Nanobody substitutions at a loop-rich site on a DUF87 domain-containing protein

A site built largely from loops poses an awkward chemical problem: exposed backbone and charged side chains must trade water for suitable partners, while scattered nonpolar patches need covering. The DUF87 domain-containing protein from Thermoprotei presented such a site, with adjoining helical residues, to a 118-residue nanobody. All structures and effects on binding described here were computed, not measured.

Target sequence: MLKSFKILIIGDVRRGKTTLTSKLVDVLAQLCGEDRITVLDFAPDYGGVGSRVSIRSKVRILRPEGLKAPRLMARNCSELWDYVRVNRSLTEEALRKYMSDPTPVLVINDLSIHLHTGDLSLLLKVMELPVLFIANSYYGDTLRDDCGLSDIERKTVEELMSRVDYIWRL

Starting nanobody: QVQLVESGGGLVRPGGSLRLSCAASGSIESLVLMGWYRQAPGKQRELVARIFRSGLTHYADSVKGRFTISRDNAKNAVYLQMNSLKPEDTAVYYCNALDLDPDDGDYWGQGTQVTVSS

Backbone model:
């Protein structure tokens, strides 16, 4: 039985997490085949600006529509948590779609969007399906808020760090 | 390219107030996060307050309830209202801004001195 190897790429804003992730997908596509890779792209498309992957290879990409950037879009904590709940519904849908048709390689861009609820249970199940799991996540101090989101995010990313094989700190 | 210029620093007695201004050379609409940091002699630079483009705010614990950050997109400016000032607030205050583009700038002003002393 092949065991899943799990890599978590972390860093603050503007440390190159998405660029690195995009390059890794293109390399892996050449090494093992485009049809063996799924990318879940959770980056919100806010105001035409975002950290979406830029991949040249023709891999399966699942990019939910309607993802929000909670700290960037919310006017208050109530709106922030509404956006977190909307995002969770969308990311769970994408994760379950992957579960229904898994590939040997799973790559997730902007995993922190899923992590804002603090609940890892679905992600931990999904992480065991591929032989190679790679995800990037925000981990830093730049996007701190007073609604409690940054605290949950940091705690949840730190718990996830104990569940992966390699932490790539940028 | 956005340039940030701070003003409003000065000497004030304990319990007094100051209002810092940070004027931008261009539109601040693309700046997702603006804020104020401070650095006292011999200490590391520390976050004071941040404001997201949406208006959501964050404050360091040491200033909560005393300082208020605000943002005026029409004037391309960010403000820090500092009330109930203490000697521990003595520092150079820096305006900072972050663009939404992940490959674009992290902008800093030159700083403005705030001195709280009898």
């Amino acid at each position: 039985m092949l065991k899943s190897f799990k890599i978590l790429i972390i860093g603050d804003v503007r440390r190159g997490k998405t660029t690195l992730t995009s390059k890794l997908v293109d390399v892996l596509a050449q090494l093992c085949g485009e049809d063996r890779i799924t990318v879940l792209d959770f980056a919100p498309d806010y105001g035409g600006v975002g950290s979406r992957v830029s991949i040249r290879s023709k891999v399966r990409i699942l990019r939910p529509e309607g993802l929000k950037a909670p700290r960037l879009m919310a006017r208050n904590c109530s709106e922030l948590w509404d956006y977190v709940r909307v995002n969770r519904s969308l990311t769970e849908e994408a994760l379950r779609k992957y579960m229904s048709d898994p590939t040997p390689v799973l790559v997730i861009n902007d995993l922190s969007i899923h992590l804002h609820t603090g609940d890892l249970s679905l992600l931990l199940k999904v992480m065991e399906l591929p032989v190679l799991f790679i995800a990037n996540s925000y981990y830093g101090d730049t996007l701190r808020d007073d609604c409690g989101l940054s605290d949950i995010e940091r705690k949840t990313v730190e718990e996830l760090m104990s569940r992966v094989d390699y932490i790539w700190r940028l | 390219q956005v340039q940030l210029v701070e003003s409003g620093g000065g000497l004030v007695r304990p319990g007094g107030s100051l209002r810092l201004s940070c004027a931008a050379s261009g539109s601040i609409e693309s700046l997702v996060l603006m804020g104020w940091y401070r650095q006292a002699p011999g200490k590391q630079r520390e976050l004071v307050a941040r404001i997201f483009r949406s208006g959501l705010t964050h404050y360091a614990d040491s200033v909560k309830g005393r300082f208020t950050i605000s943002r005026d997109n029409a004037k391309n400016a960010v403000y820090l209202q500092m009330n109930s000032l203490k000697p521990e607030d003595t520092a150079v205050y820096y305006c900072n801004a972050l663009d939404l583009d992940p490959d674009d700038g992290d902008y800093w002003g030159q700083g403005t001195q705030v001195t709280v002393s009898s």

Numbering runs sequentially along each chain and follows no antibody scheme. Substituted residues belong to the binder, and their contact partners to the target. Each candidate was made from, and compared with, the best design so far, called the reference.

1. The candidate S54G+D101N altered CDR2, where Ser54 lay against Met73 and Ala74 and hydrogen-bonded to the Ala74 backbone, and CDR3, where the Asp101 backbone bonded to Arg14. Its predicted binding was judged better, and it became the reference. Gly54 formed a backbone-to-backbone hydrogen bond with Leu72, while Asn101 only grazed Arg14. Glycine may have allowed a closer approach, although neither substitution was tested alone.

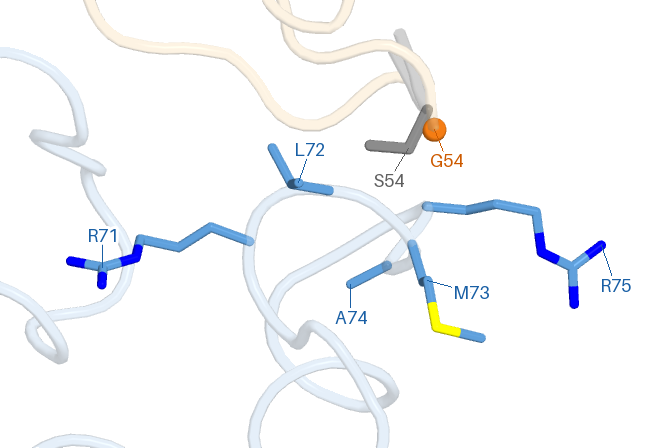
S54G beside target residues Arg71 to Arg75, with the old side chain gray, the new one orange and the target blue. In every panel, a dashed line is a polar contact in that particular model; the text follows the consensus of the predictions, so the two can differ.

2. R53S+P102D replaced Arg53, which rested on and hydrogen-bonded to Tyr46, and Pro102, whose backbone bonded to Arg14. The predicted effect was positive, and both were carried forward. Ser53 bonded to the Leu72 backbone, Asp102 scarcely reached Arg14, and the binder gained contacts from Leu56 to Arg71 and from the Asp103 backbone to Arg14. A short hydroxyl side chain plausibly suited the exposed backbone, but the credit could not be divided.

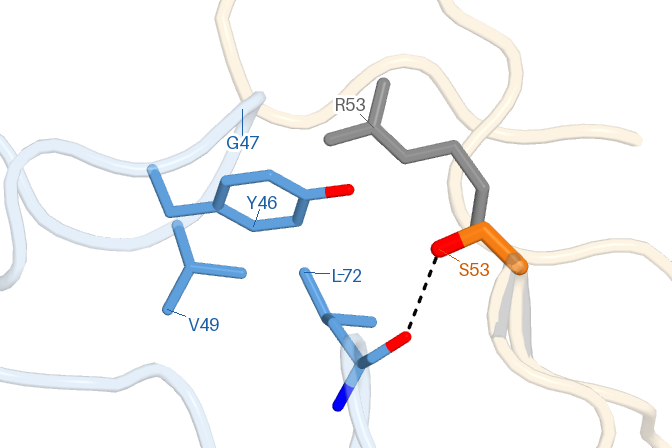
R53S with target Tyr46, Gly47, Val49 and Leu72.

3. G55I enlarged a CDR2 glycine that only brushed Ala74 and Arg75. Predicted affinity fell steeply. No reliable pose emerged, suggesting that the loop needed glycine's small size or conformational freedom.

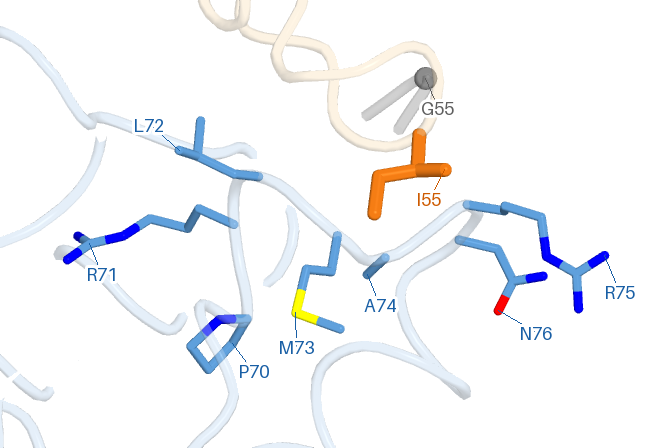
G55I laid onto the reference pose, beside target Pro70 to Asn76.

4. G55D+D102N changed the same glycine along with Asp102, then marginally touching Arg14. In silico, affinity declined sharply. The pose shifted, neither new residue kept a steady contact, and the binder's Leu33 and Arg50 lost their hold on Thr142. Aspartate may have distorted CDR2, although the pairing left this uncertain.

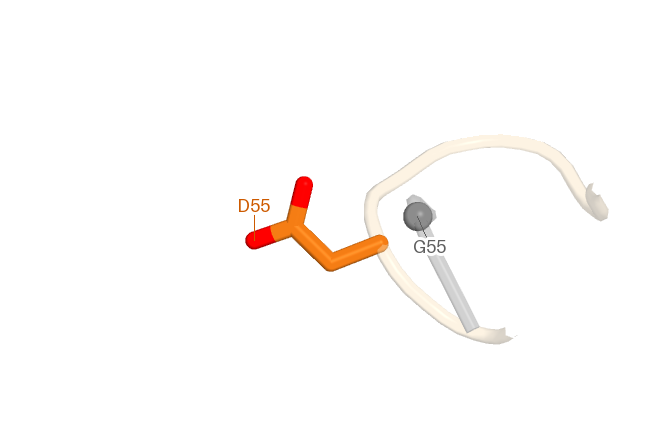
G55D with the reference laid onto the candidate's pose, no target residue being close enough to draw.

5. G54S+L100E replaced Gly54, bonded to the Leu72 backbone, and Leu100, which nestled against Val13, Gly48 and Val49. The pair was predicted to loosen binding greatly. Ser54 resumed its earlier contacts, and Glu100 lay on Gly47 and Gly48, pairing backbones with the latter. The binder's Leu56 left Ala74 and Leu80, and its Asp103 lost the bond to Arg14. Poorer nonpolar packing in either loop could have been responsible.

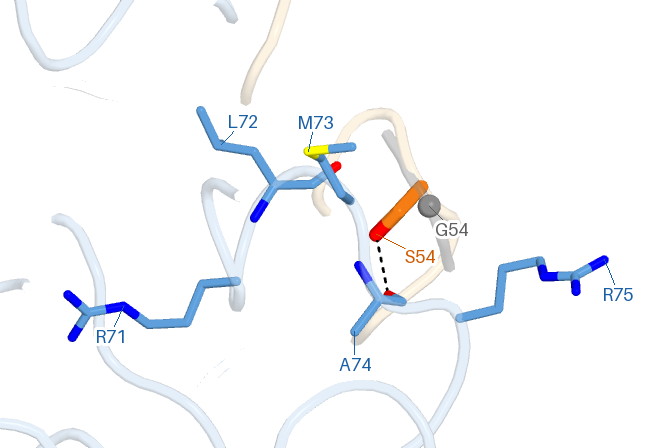
G54S beside target Arg71 to Arg75.

6. N101H replaced an asparagine that by now rested on Gly48 and hydrogen-bonded to its backbone. Predicted binding was judged equivalent, and the reference stood. His101 extended both interactions to Gly47, while the binder's His58 lost contact with Asp145. Either polar side chain apparently suited this glycine-rich loop.

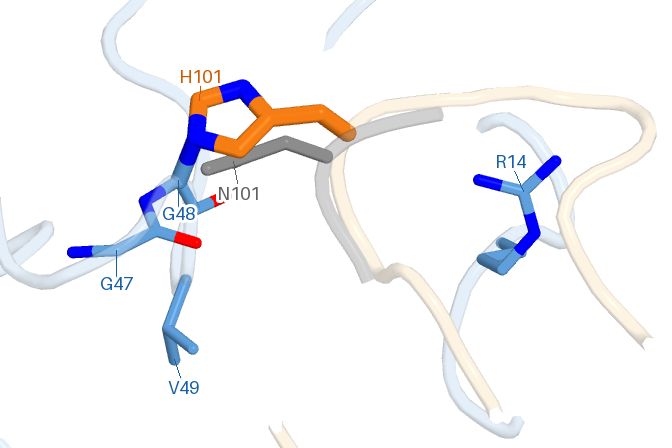
N101H with target Arg14, Gly47, Gly48 and Val49.

7. F52Y+L56H altered Phe52, seated among Arg71, Leu72, Leu143 and Arg144, and Leu56, which touched Arg71, Ala74, Asn76, Leu80 and Cys147. The computed effect on binding was strongly negative. Tyr52 bonded to the Arg144 backbone but left Leu143; His56 bonded to the backbones of Arg71 and Ala74 but left Leu80 and Cys147. The binder's Arg50 also came near the like-charged Arg144. The new hydrogen bonds seemingly could not repay the lost hydrophobic contact, though neither substitution could be blamed alone.

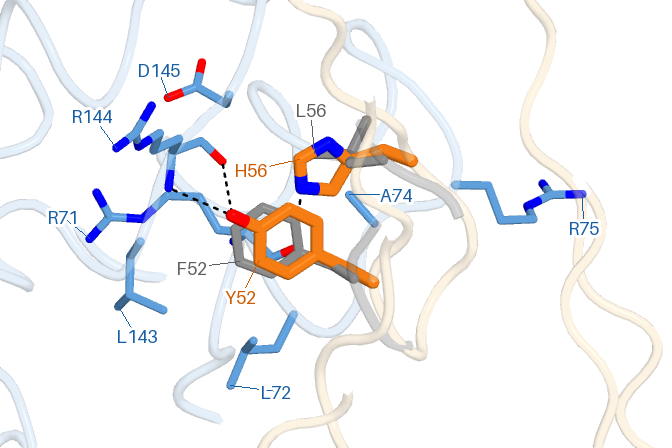
F52Y+L56H among target residues including Arg71, Leu72, Ala74, Leu143 and Arg144.

8. V32N+D102A changed Val32 of CDR1, which leaned on Leu72, and Asp102, at the fringe of Arg14. Modelled affinity held steady, and neither was retained. Asn32 merely skimmed Val49 and Leu72, the Ala102 backbone bonded to Arg14, and the binder's Leu33 gained Leu143. Small losses and gains may have cancelled.

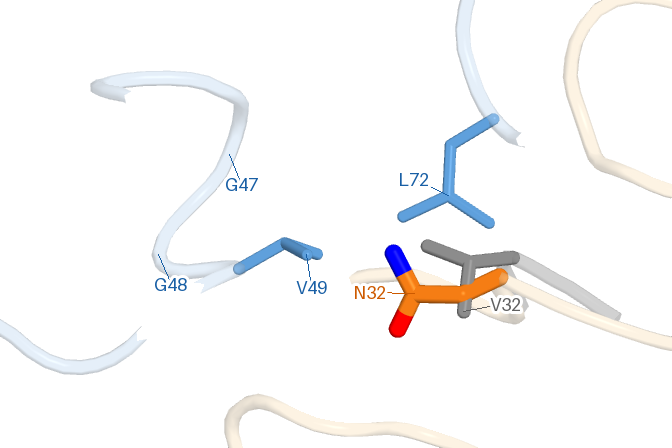
V32N with target Gly47, Gly48, Val49 and Leu72.

9. G54D+D102L replaced the glycine bonded to Leu72 and the aspartate bordering Arg14. In silico, affinity dropped far below that of the reference. The complex could not be placed with confidence. Crowding at position 54 was a plausible cause, but Leu102 may have contributed.

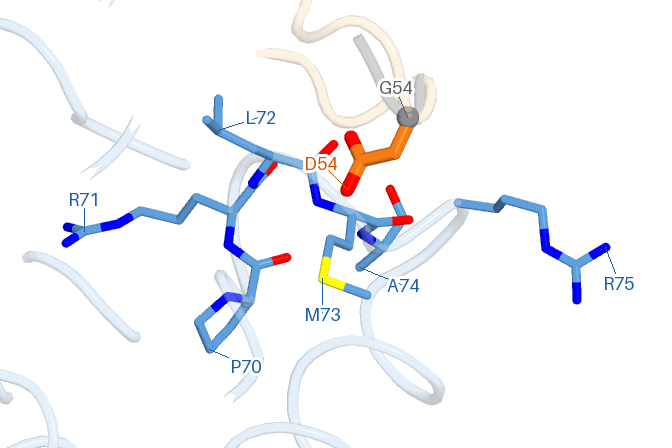
G54D laid onto the reference pose, beside target Pro70 to Arg75.

10. G54S+N101D restored the starting residues at positions then bonded to the backbones of Leu72 and Gly48. The reversal was predicted to loosen binding. Ser54 returned to Met73 and Ala74, and Asp101 touched Gly48 without hydrogen-bonding. The binder's Ser53 lost its bond to Leu72, and its Leu56 left Ala74 and Leu80. Leu56 had done the same in candidate 5, suggesting that serine at 54 unseated this neighbour.

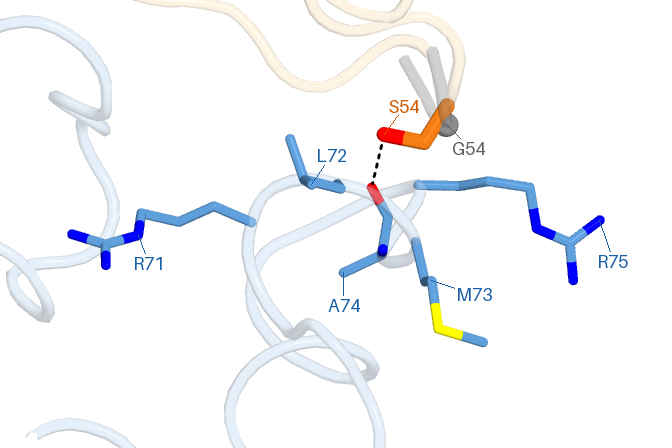
G54S with target Arg71, Leu72, Met73, Ala74 and Arg75.

11. L56I exchanged the leucine touching Arg71, Ala74, Asn76, Leu80 and Cys147 for its isomer. Predicted binding was judged better, making this the new reference. Ile56 kept all those partners except Arg71. New backbone hydrogen bonds joined the binder's Thr57 to Asp146 and its Asp99 to Arg14, while its Leu100 left Val49. Branching at the β-carbon may have favored an extended backbone while keeping the nonpolar patch covered.

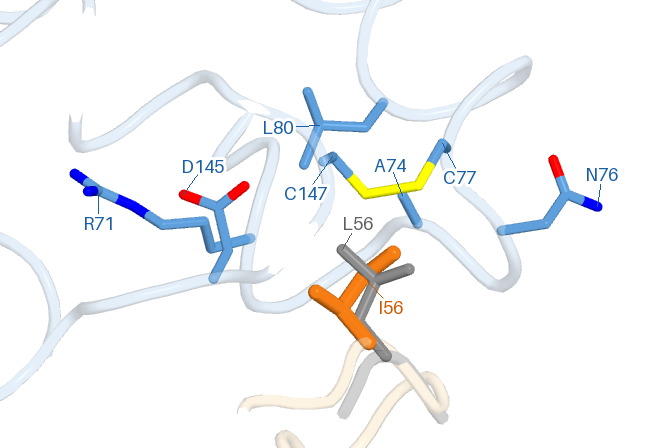
L56I among target residues including Ala74, Asn76, Leu80 and Cys147.

12. D103S removed a CDR3 charge that by then barely reached Arg14. The predicted effect was neutral, and the reference was kept. Ser103 was equally peripheral, so the carboxylate had probably contributed little.

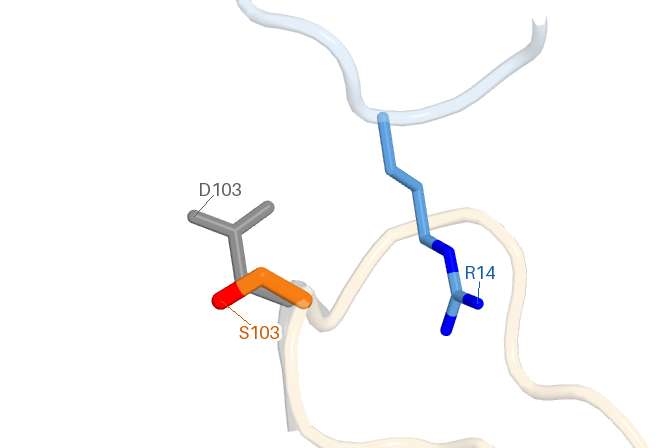
D103S with target Arg14.

13. G55Y+D103Y placed aromatic rings at positions lightly touching Ala74 and Arg75, and Arg14, respectively. Predicted affinity fell drastically. No dependable pose was found. The earlier results at position 55 made Tyr55 the likelier cause, without clearing Tyr103.

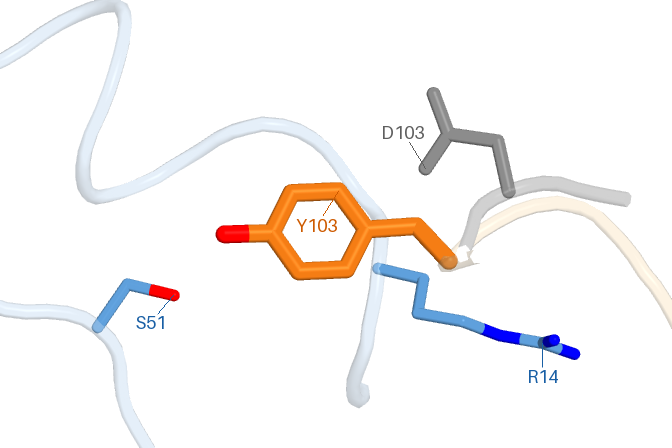
D103Y laid onto the reference pose, with target Arg14 and Ser51.

14. L33I+D103P replaced Leu33 of CDR1, which rested on Thr142, and Asp103, on the edge of Arg14. In silico, affinity was on par with the reference, which remained in place. Ile33 touched Leu72 instead, Pro103 stayed marginal, and the binder's Asp99 lost its bond to Arg14. One packing contact may simply have replaced another.

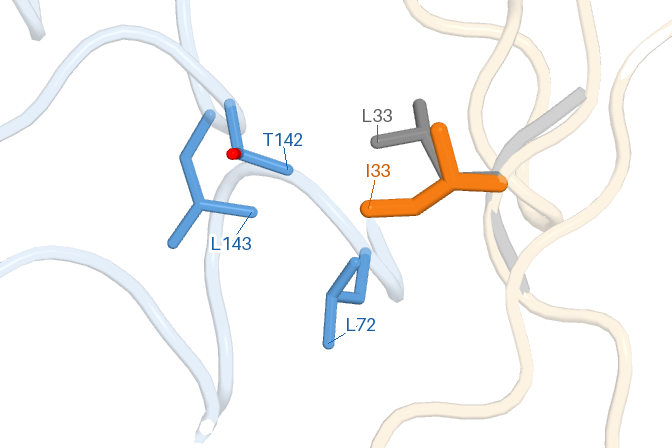
L33I with target Leu72, Thr142 and Leu143.

15. L33I+H58Y changed the leucine on Thr142 together with His58, which lay along Arg144, Asp145 and Asp146 and hydrogen-bonded to Asp146. The pair was predicted to preserve binding and was not adopted. Ile33 made only glancing contacts, while Tyr58 covered the same stretch as histidine and bonded to Arg144. Either polar ring apparently served on this charged loop.

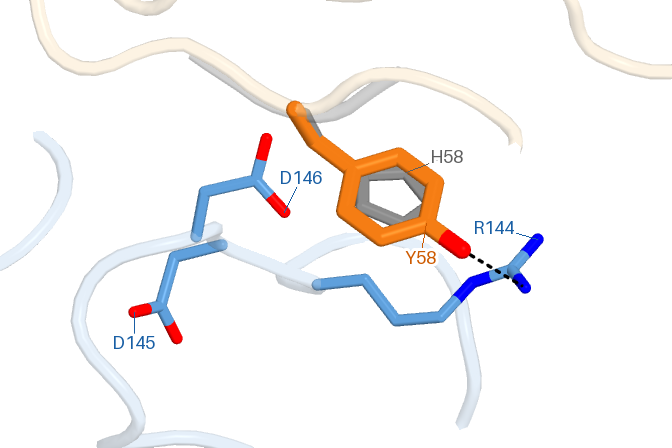
H58Y with target Arg144, Asp145 and Asp146.

16. D103P alone replaced the aspartate bordering Arg14. Predicted binding was judged equivalent, leaving the reference unchanged. Proline likewise hardly touched Arg14, suggesting that this position needed neither charge nor much flexibility.

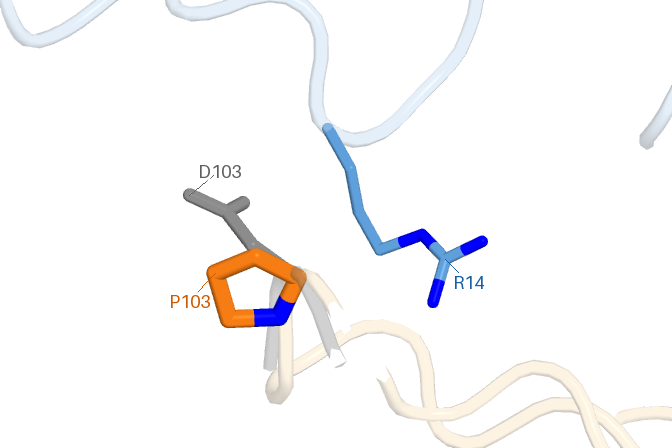
D103P with target Arg14.

17. G54F put a large ring on the residue whose backbone paired with that of Leu72. The predicted effect was severely negative. No credible pose resulted. Together with the serine and aspartate candidates, this implied that a side chain here hindered the close fit of CDR2.

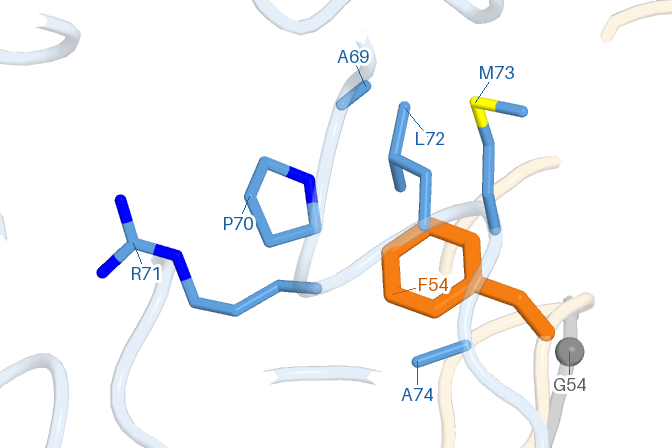
G54F laid onto the reference pose, beside target Ala69 to Ala74.

18. D102N neutralized Asp102, whose backbone now bonded to Arg14. Modelled affinity held steady, and the reference was retained. Asn102 kept the bond, which required no side-chain charge. This pointed to G55D as the cause of the loss in candidate 4, albeit on an earlier reference.

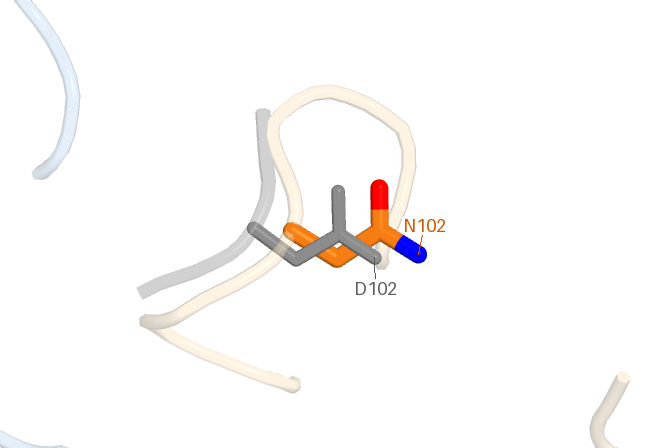
D102N, with no target residue close enough to draw.

The best design overall was candidate 11, carrying R53S+S54G+L56I+D101N+P102D. It had a confidently modelled interface and was predicted to bind far better than the starting nanobody.

Final sequence: QVQLVESGGGLVRPGGSLRLSCAASGSIESLVLMGWYRQAPGKQRELVARIFSGGITHYADSVKGRFTISRDNAKNAVYLQMNSLKPEDTAVYYCNALDLNDDDGDYWGQGTQVTVSS

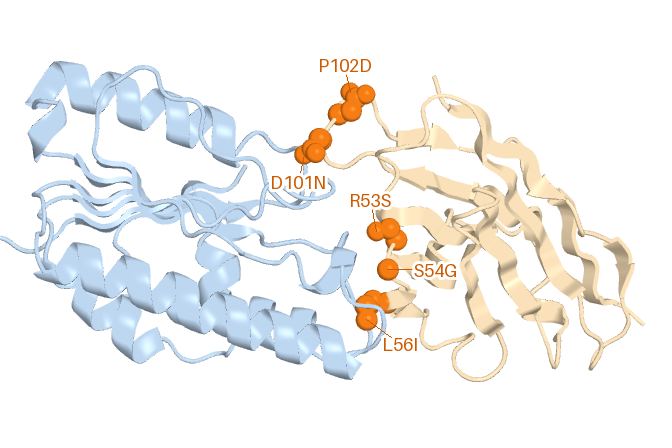
The final complex, with the target pale blue, the binder pale orange and side chains differing from the start as orange spheres.

The predictions favored an interface carried chiefly by CDR2. They preferred a small Ser53 and a bare Gly54 against the target's Leu72 backbone, followed by Gly55. Hydrophobic residues flanked this turn: Phe52 against the target's Leu72 and Leu143, and Ile56 against its Ala74, Leu80 and Cys147. The target's Asp146 took backbone bonds from the binder's Thr57 and Tyr59 and a salt bridge from Lys64. Binder position 58 accepted histidine or tyrosine, and Arg50 bonded to the backbone of the target's Asp141 and Thr142.

In CDR3, the predictions favored keeping Leu100 on the target's Val13 and asparagine or histidine at 101 beside its Gly48. The target's Arg14 was engaged through binder backbone, and positions 102 and 103 tolerated several replacements, as did 32 and 33 in CDR1. The predictions argued most clearly against adding a side chain at 54 or 55 and, on the weaker evidence of paired substitutions, against more polar residues at 52, 56 and 100.